The starting design is an antibody Fv that finds no well-defined position on its target, a DUF6514 family protein from Eubacteriales. All structures and binding effects described here are computed, and none has been measured.

Target sequence: MLFNKVYVGEAVENTLQIQYFVIQRENFYGIGLEEATERGILCDYEYFTEEQEEALEVAKMLQQGSVTLTSMTEILDDYIQ

Starting design: VH: QVQLQESGPGLVKPSETLSLTCTVSGFIDDPQELHWVRQAPGKGLEWLGVIDYEGDSDYNTPFTSRLTISVDTSKNQFSLKLSSVTAADTAVYYCAREEFESLAHWGQGTLVTVSS VL: EIVLTQSPDFQSVTPKEKVTITCRASQSIFLQLHWYQQKPDQSPKLLIKHTNQLMSGIPSRFSGSGSGTDFTLTINSLEAEDAATYYCQQAFGYRRTFGQGTKLEIK

Computed backbone of the complex, before any changes:
């Protein structure tokens, strides 16, 4: 399904290139991670707020910490709580 | 190694439907969007539309009434149909695969000439 | 609709000179601007994604900068093989727009 993405930045972790996005669908915002792997590009998208500025702040934090797909959901669950 | 190959007839008569296929190889567990772009002789690049693997598409505004982009996931094939063509639709047609929002992989392009 | 206007349309350049091509967007597209090179009878080739990320295999003499509405592609020391047409492209949202192109020729 098509949705809006705003590029935030990238990181390299253990030779994996990771791209970080703020995503939007209607009035909901979230974050997206896209990783290049040997089998192709893997993606995970998580909506969690109605505030674009909050999503941007979280996406920047994830990018600065080089967060990967394997840890994103846990980190977001902790943040939301 | 993603590879794209456009195919279809090189000559189409005015008022008929232009029909092209893009075959993607090396495409495994990677639902990245596929775009169609054309280039009239001596002119710039013109974006036509995009489709995802679920079949959701969006088209450049001038083409919304004439253009259909579709996907057959079982064959890794994408199709373009442009109805009611005129000489203005003469162009090289490219398929291109998105990677990180940019068009990183392009087919070689196929020239379609609209002439009676 | 997001319109991209490139400048110049055409430039004839002496080898080893610095070349600057600009791309101006009709509205902010953040950093979501890509650059392509197209040589005669070839498919476009992605040079730079997201304003300034040089693609693997592209010579380091190419660089990109900008944000919002004003973007620049720079070739620091032009080589003969850089003669081509250059296109900017915005990727803000699902739809794409290309600039009209800038043709570089070697004097």
């Amino acid at each position: 399904m098509l949705f809006n993405k705003v590029y935030v930045g990238e990181a390299v972790e253990n030779t994996l290139q990771i791209q970080y996005f703020v995503i939007q669908r209607e009035n909901f915002y979230g974050i997206g991670l896209e990783e290049a792997t040997e089998r192709g590009i893997l993606c995970d998208y998580e909506y969690f707020t109605e505030e674009q500025e909050e999503a941007l702040e979280v996406a920047k934090m994830l990018q600065q910490g080089s967060v990967t797909l394997t840890s994103m959901t846990e980190i977001l669950d902790d943040y939301i709580q | 190694q993603v590879q794209l190959q456009e195919s279809g007839p090189g000559l189409v008569k005015p008022s008929e439907t232009l029909s092209l296929t893009c075959t993607v190889s090396g495409f495994i567990d990677d639902p990245q969007e596929l775009h169609w772009v054309r280039q009239a002789p001596g002119k710039g690049l013109e974006w036509l539309g995009v489709i995802d693997y679920e079949g959701d598409s969006d088209y450049n505004t001038p083409f919304t009434s004439r253009l259909t982009i579709s996907v057959d996931t079982s064959k890794n094939q994408f199709s373009l149909k442009l109805s009611s063509v005129t000489a203005a639709d003469t162009a090289v047609y490219y398929c291109a695969r998105e990677e990180f929002e940019s068009l990183a992989h392009w087919g070689q392009g196929t020239l379609v000439t609209v002439s009676s | 609709e997001i319109v991209l206007t490139q400048s110049p349309d055409f430039q004839s350049v002496t080898p080893k000179e610095k070349v600057t091509i600009t791309c101006r967007a009709s509205q902010s597209i953040f950093l979501q601007l890509h650059w392509y090179q197209q040589k005669p009878d070839q498919s476009p080739k992605l040079l730079i994604k997201h304003t300034n990320q040089l693609m693997s295999g592209i010579p380091s003499r190419f660089s990109g900068s900008g944000s919002g509405t004003d973007f620049t592609l720079t070739i620091n020391s032009l080589e003969a093989e850089d003669a081509a047409t250059y296109y900017c492209q915005q990727a803000f949202g699902y739809r794409r727009t290309f600039g009209q192109g800038t043709k570089l020729e070697i004097k």

Binder residues carry the prefix H: or L: for the heavy or light chain, and target residues have no prefix. Numbering is sequential along each chain.

## Mutant 1: L:Q53Y

A glutamine in CDR-L2 becomes a bulkier tyrosine. Without a settled pose, the glutamine has no assignable partners. The mutant scores below the start, which remains the working design. Its pose is also uncertain, so contacts cannot explain the loss.

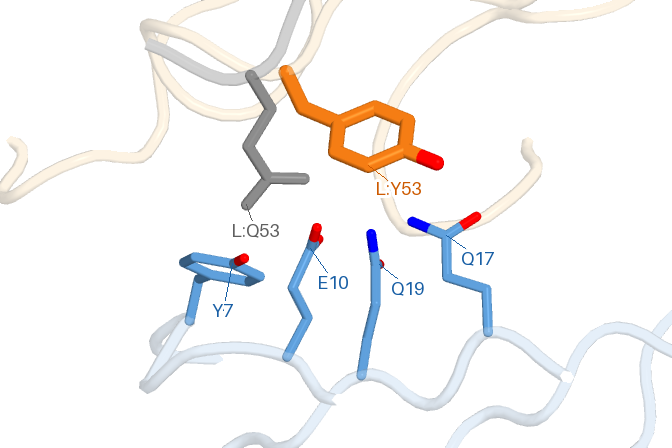
L:Q53Y is shown with the old side chain in gray, the new one in orange, and target residues Y7, E10, Q17 and Q19 in blue. Dashes in these pictures mark polar contacts in a single prediction; the text counts only contacts that most of the models share.

## Mutant 2: L:Y94T

A CDR-L3 tyrosine, likewise without known partners, gives way to threonine. The calculation favors this mutant, and it becomes the working design. The complex now has a defined pose, with L:T94 against L2 and F3 in the target's N-terminal loop. The smaller side chain may ease docking in this background, although there is no earlier pose for comparison.

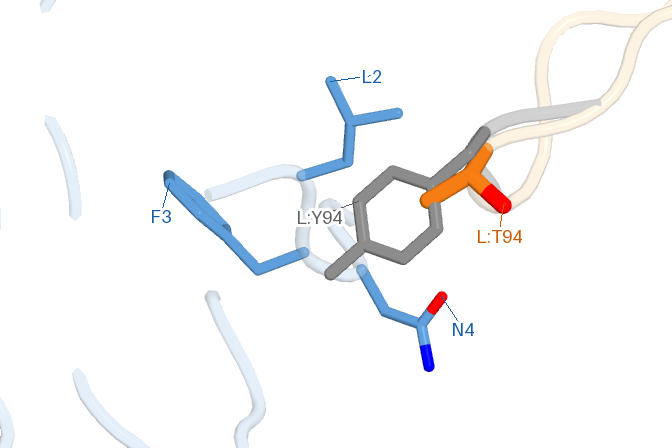
L:Y94T is shown with target residues L2, F3 and N4.

## Mutant 3: H:V50M/L:H50N

In CDR-H2, H:V50 only grazes L2. In CDR-L2, L:H50 lies against Y7 and F21 and hydrogen-bonds to Q19. Replacing them with methionine and asparagine is predicted to be very harmful, and neither change is kept.

The defined pose disappears. Asparagine can form hydrogen bonds but offers no ring to the two aromatic residues, while methionine may crowd L2. Either replacement, or both, could be responsible.

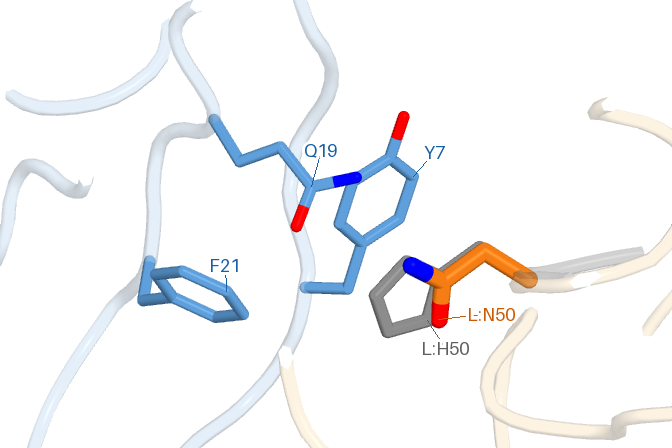
L:H50N is shown with target residues Y7, Q19 and F21.

## Mutant 4: H:E101N/L:T94L

The CDR-H3 glutamate, which rests on K5 and F21, becomes asparagine, and the threonine beside L2 and F3 becomes leucine. The pair is superior by the score and is carried forward.

H:N101 meets K5 and F21 only lightly. L:L94 keeps both of threonine's partners and adds packing and a backbone hydrogen bond with N4. Elsewhere, H:D52 settles against M1 and L2 and bonds to the L2 backbone, while H:E33 loses its packing on L2 and L:F30 on V6. Removing a charge beside F21 may help, as may the closer hold on the N-terminus, but the two replacements cannot be judged separately.

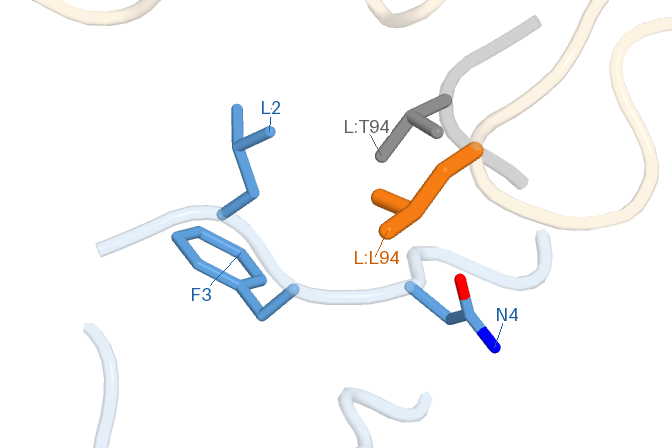
L:T94L appears beside target residues L2, F3 and N4.

## Mutant 5: L:L94Y

Tyrosine returns in place of the leucine that spans L2, F3 and N4. The replacement is predicted to be harmless but brings no gain, so leucine stays. L:Y94 covers L2 and F3 without engaging N4, and L:F92 picks up V6, which may compensate. Since tyrosine is tolerated here, the earlier advantage of threonine probably depends on the surrounding sequence.

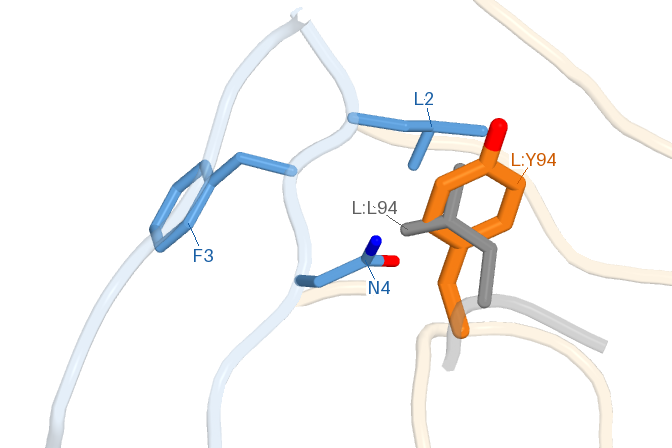
L:L94Y appears beside target residues L2, F3 and N4.

## Mutant 6: L:Q32N

This replacement shortens a CDR-L1 side chain by one methylene. The glutamine lies along V6 and Y7 in a target strand and hydrogen-bonds to the backbone of K5 and Y7. The mutant scores far above the working design and takes its place.

L:N32 retains the packing and the bond to Y7, while H:N101 takes over the bond to the K5 backbone. Among other shifts, H:F100 gains contact with E35. The shorter amide probably makes room for CDR-H3, so that both chains can satisfy backbone groups on the same strand.

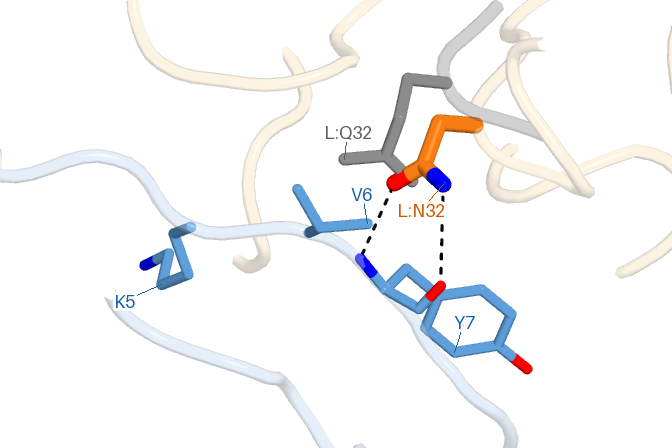
L:Q32N is shown with target residues K5, V6 and Y7.

## Mutant 7: L:F30L/L:L94Y

Leucine replaces L:F30, which just brushes V6. Tyrosine replaces L:L94, which now contacts L2 and makes a backbone hydrogen bond to N4. Together they are predicted to be helpful, and both enter the working design.

L:L30 lightly touches V6, Y7 and the helix residue L56. L:Y94 keeps the hydrogen bond and spreads across L2, F3 and N4. H:V50 closes on L2, and H:D56 moves from L2 to M1, bonding to its backbone. Fuller enclosure of the N-terminus is a plausible reason. L:L94Y alone is neutral in mutant 5, so the gain may come from L:F30L, from the combination, or from tyrosine's changed surroundings.

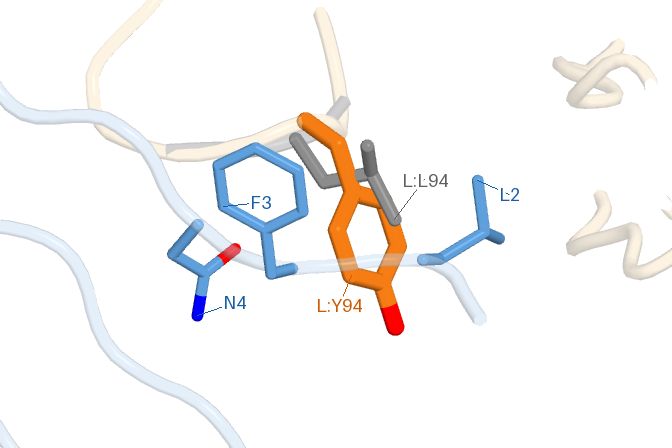
L:L94Y is drawn with target residues L2, F3 and N4.

## Mutant 8: H:E54D/L:N32Q

The CDR-H2 glutamate that bonds to the M1 backbone is shortened, and the asparagine lying on V6 and Y7 is lengthened. The calculation strongly disfavors the pair, and the working design stands.

H:D54 still reaches M1. L:Q32 reclaims the K5 backbone, H:N101 loses both its bond and its packing there, and L:F92 leaves V6. New contacts from H:D30 to L42 and C43 evidently do not compensate. The pattern reverses that of mutant 6 and suggests that glutamine displaces H:N101.

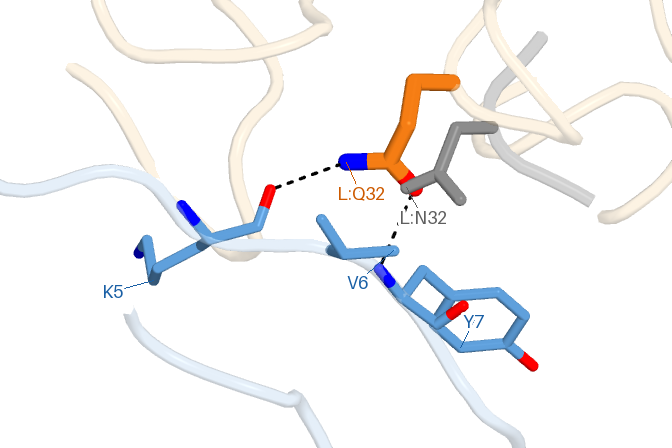
L:N32Q is drawn with target residues K5, V6 and Y7.

## Mutant 9: H:E54D/H:F100M

The same shortening beside M1 is now paired with methionine in place of H:F100, whose ring covers Q19, E34, E35, A36 and I41. The mutant scores about level with the working design and is not adopted. Both new residues keep their predecessors' partners. This patch of target strands seems to accept a large nonpolar side chain with or without a ring.

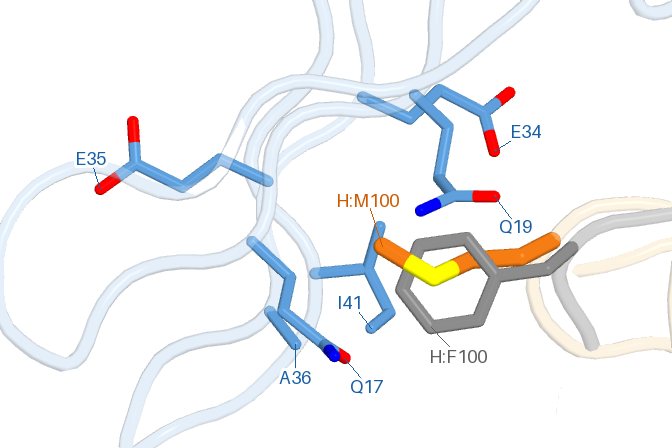
H:F100M is shown with target residues Q17, Q19, E34, E35, A36 and I41.

## Mutant 10: H:P31F

Phenylalanine replaces a CDR-H1 proline that has no lasting contact with the target. The calculation shows no real preference, and proline stays. The new ring reaches I41 and C43, but this packing may be too peripheral to matter, or may be offset by the loss of proline's rigidity.

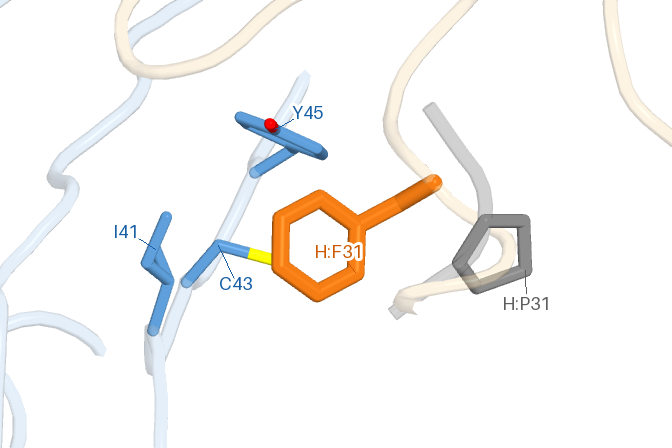
H:P31F is shown with target residues I41, C43 and Y45.

## Mutant 11: L:G93Y

This CDR-L3 glycine, whose backbone hydrogen-bonds to that of K5, becomes tyrosine. The change is predicted to be harmless, though without benefit, and is left behind. L:Y93 leans on N4 but lacks the K5 bond, L:Y94 loses L2 and F3, and H:D30 gains a bond to the I41 backbone. The gains and losses appear to cancel.

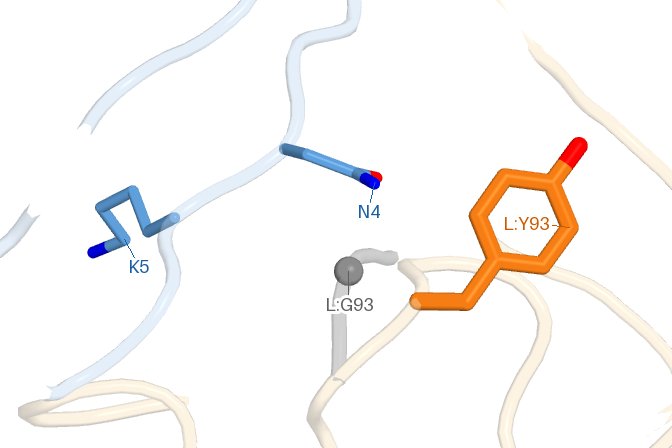
L:G93Y appears beside target residues N4 and K5.

## Mutant 12: H:E54D

The glutamate bonded to the M1 backbone becomes aspartate, this time alone. The score is essentially unchanged, and glutamate is retained. Aspartate makes the same bond, and H:D30 adds one to the I41 backbone. Either acid seems to serve, which points to L:N32Q as the cause of the large loss in mutant 8.

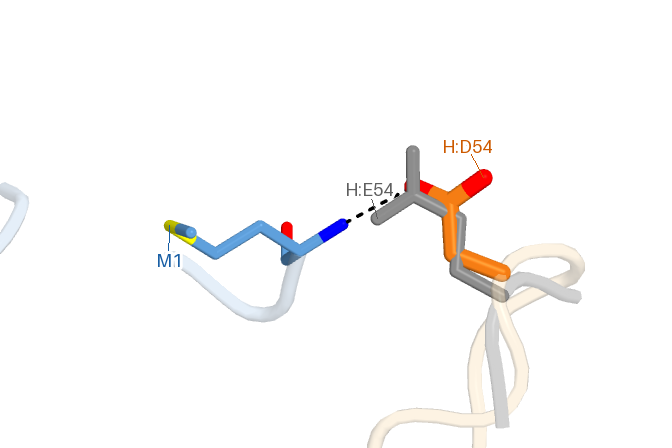
H:E54D appears beside target residue M1.

## Mutant 13: H:D30M

A CDR-H1 aspartate in marginal contact with I41 becomes methionine. The mutant is neither superior nor inferior by the score, so aspartate remains. H:M30 rests on C43, and H:D29 meets G40. As with H:P31F, extra nonpolar contact in this region seems to count for little.

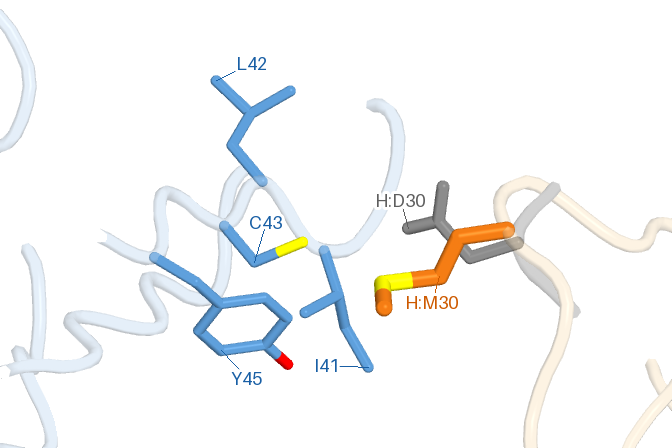
H:D30M is drawn with target residues I41, L42, C43 and Y45.

## Mutant 14: H:S57T

This replacement adds a methyl group to a CDR-H2 serine that only skims L2. The mutant is inferior by the score and is set aside. Threonine touches L2 just as lightly, but neighboring H:D56 loses its bond to the M1 backbone. The β-branched side chain may shift the loop that holds the N-terminus.

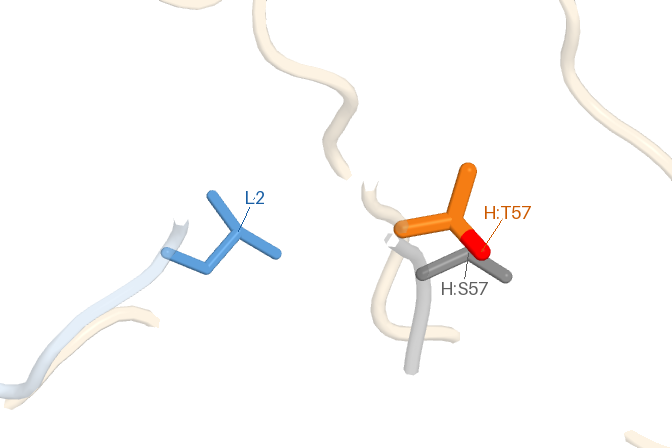
H:S57T is drawn with target residue L2.

## Mutant 15: L:L30M

Methionine replaces the leucine that sits loosely by V6, Y7 and L56. The two score about the same, and leucine is kept. L:M30 packs more closely on V6 but leaves the other two, apparently an even trade.

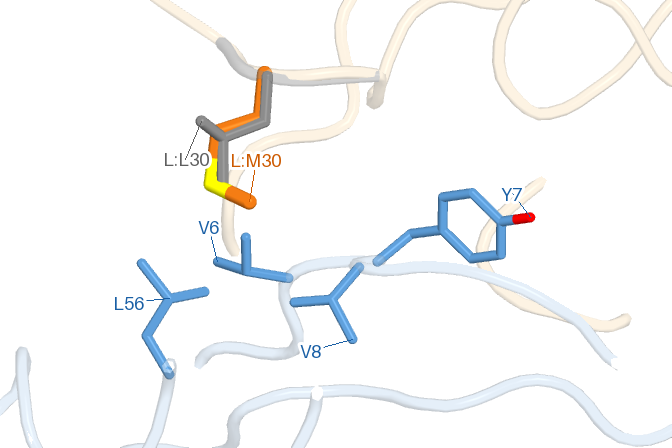
L:L30M is shown with target residues V6, Y7, V8 and L56.

## What the target asks of a binder

The best design overall is mutant 7, which scores far above the start and has a confidently predicted interface. Its net change is H:E101N/L:F30L/L:Q32N, with L:Y94 as in the starting sequence.

Final design: VH: QVQLQESGPGLVKPSETLSLTCTVSGFIDDPQELHWVRQAPGKGLEWLGVIDYEGDSDYNTPFTSRLTISVDTSKNQFSLKLSSVTAADTAVYYCAREEFNSLAHWGQGTLVTVSS VL: EIVLTQSPDFQSVTPKEKVTITCRASQSILLNLHWYQQKPDQSPKLLIKHTNQLMSGIPSRFSGSGSGTDFTLTINSLEAEDAATYYCQQAFGYRRTFGQGTKLEIK

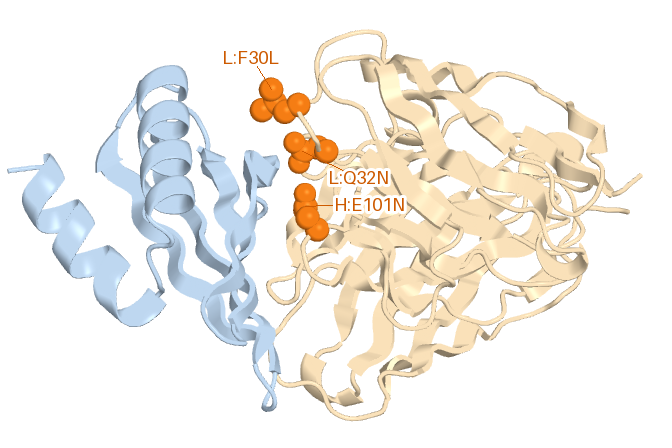
The final complex is shown with the target in pale blue, the binder in pale orange, and side chains that differ from the start as orange spheres.

The predictions favor a binder that hydrogen-bonds to the target backbone between M1 and Y7. The acids H:D52, H:E54 and H:D56 hold the N-terminus, while the backbones of L:G93 and L:Y94 bond to K5 and N4. The short amides H:N101 and L:N32 engage K5 and Y7, and asparagine over glutamine at the latter position is the clearest preference in the series.

Around these bonds, the modelled interface uses L:Y94 over L2 and F3, the polar ring of L:H50 against Y7, Q19 and F21, and the amide of L:Q53 bonded to Y7 and Q19. A large nonpolar residue suits the site of H:F100, and either leucine or methionine suits that of L:L30.

Added hydrophobic bulk in CDR-H1 earns no predicted gain. The calculations argue against lengthening L:N32, branching H:S57, combining H:V50M with L:H50N and, at least in the starting background, replacing L:Q53 with tyrosine.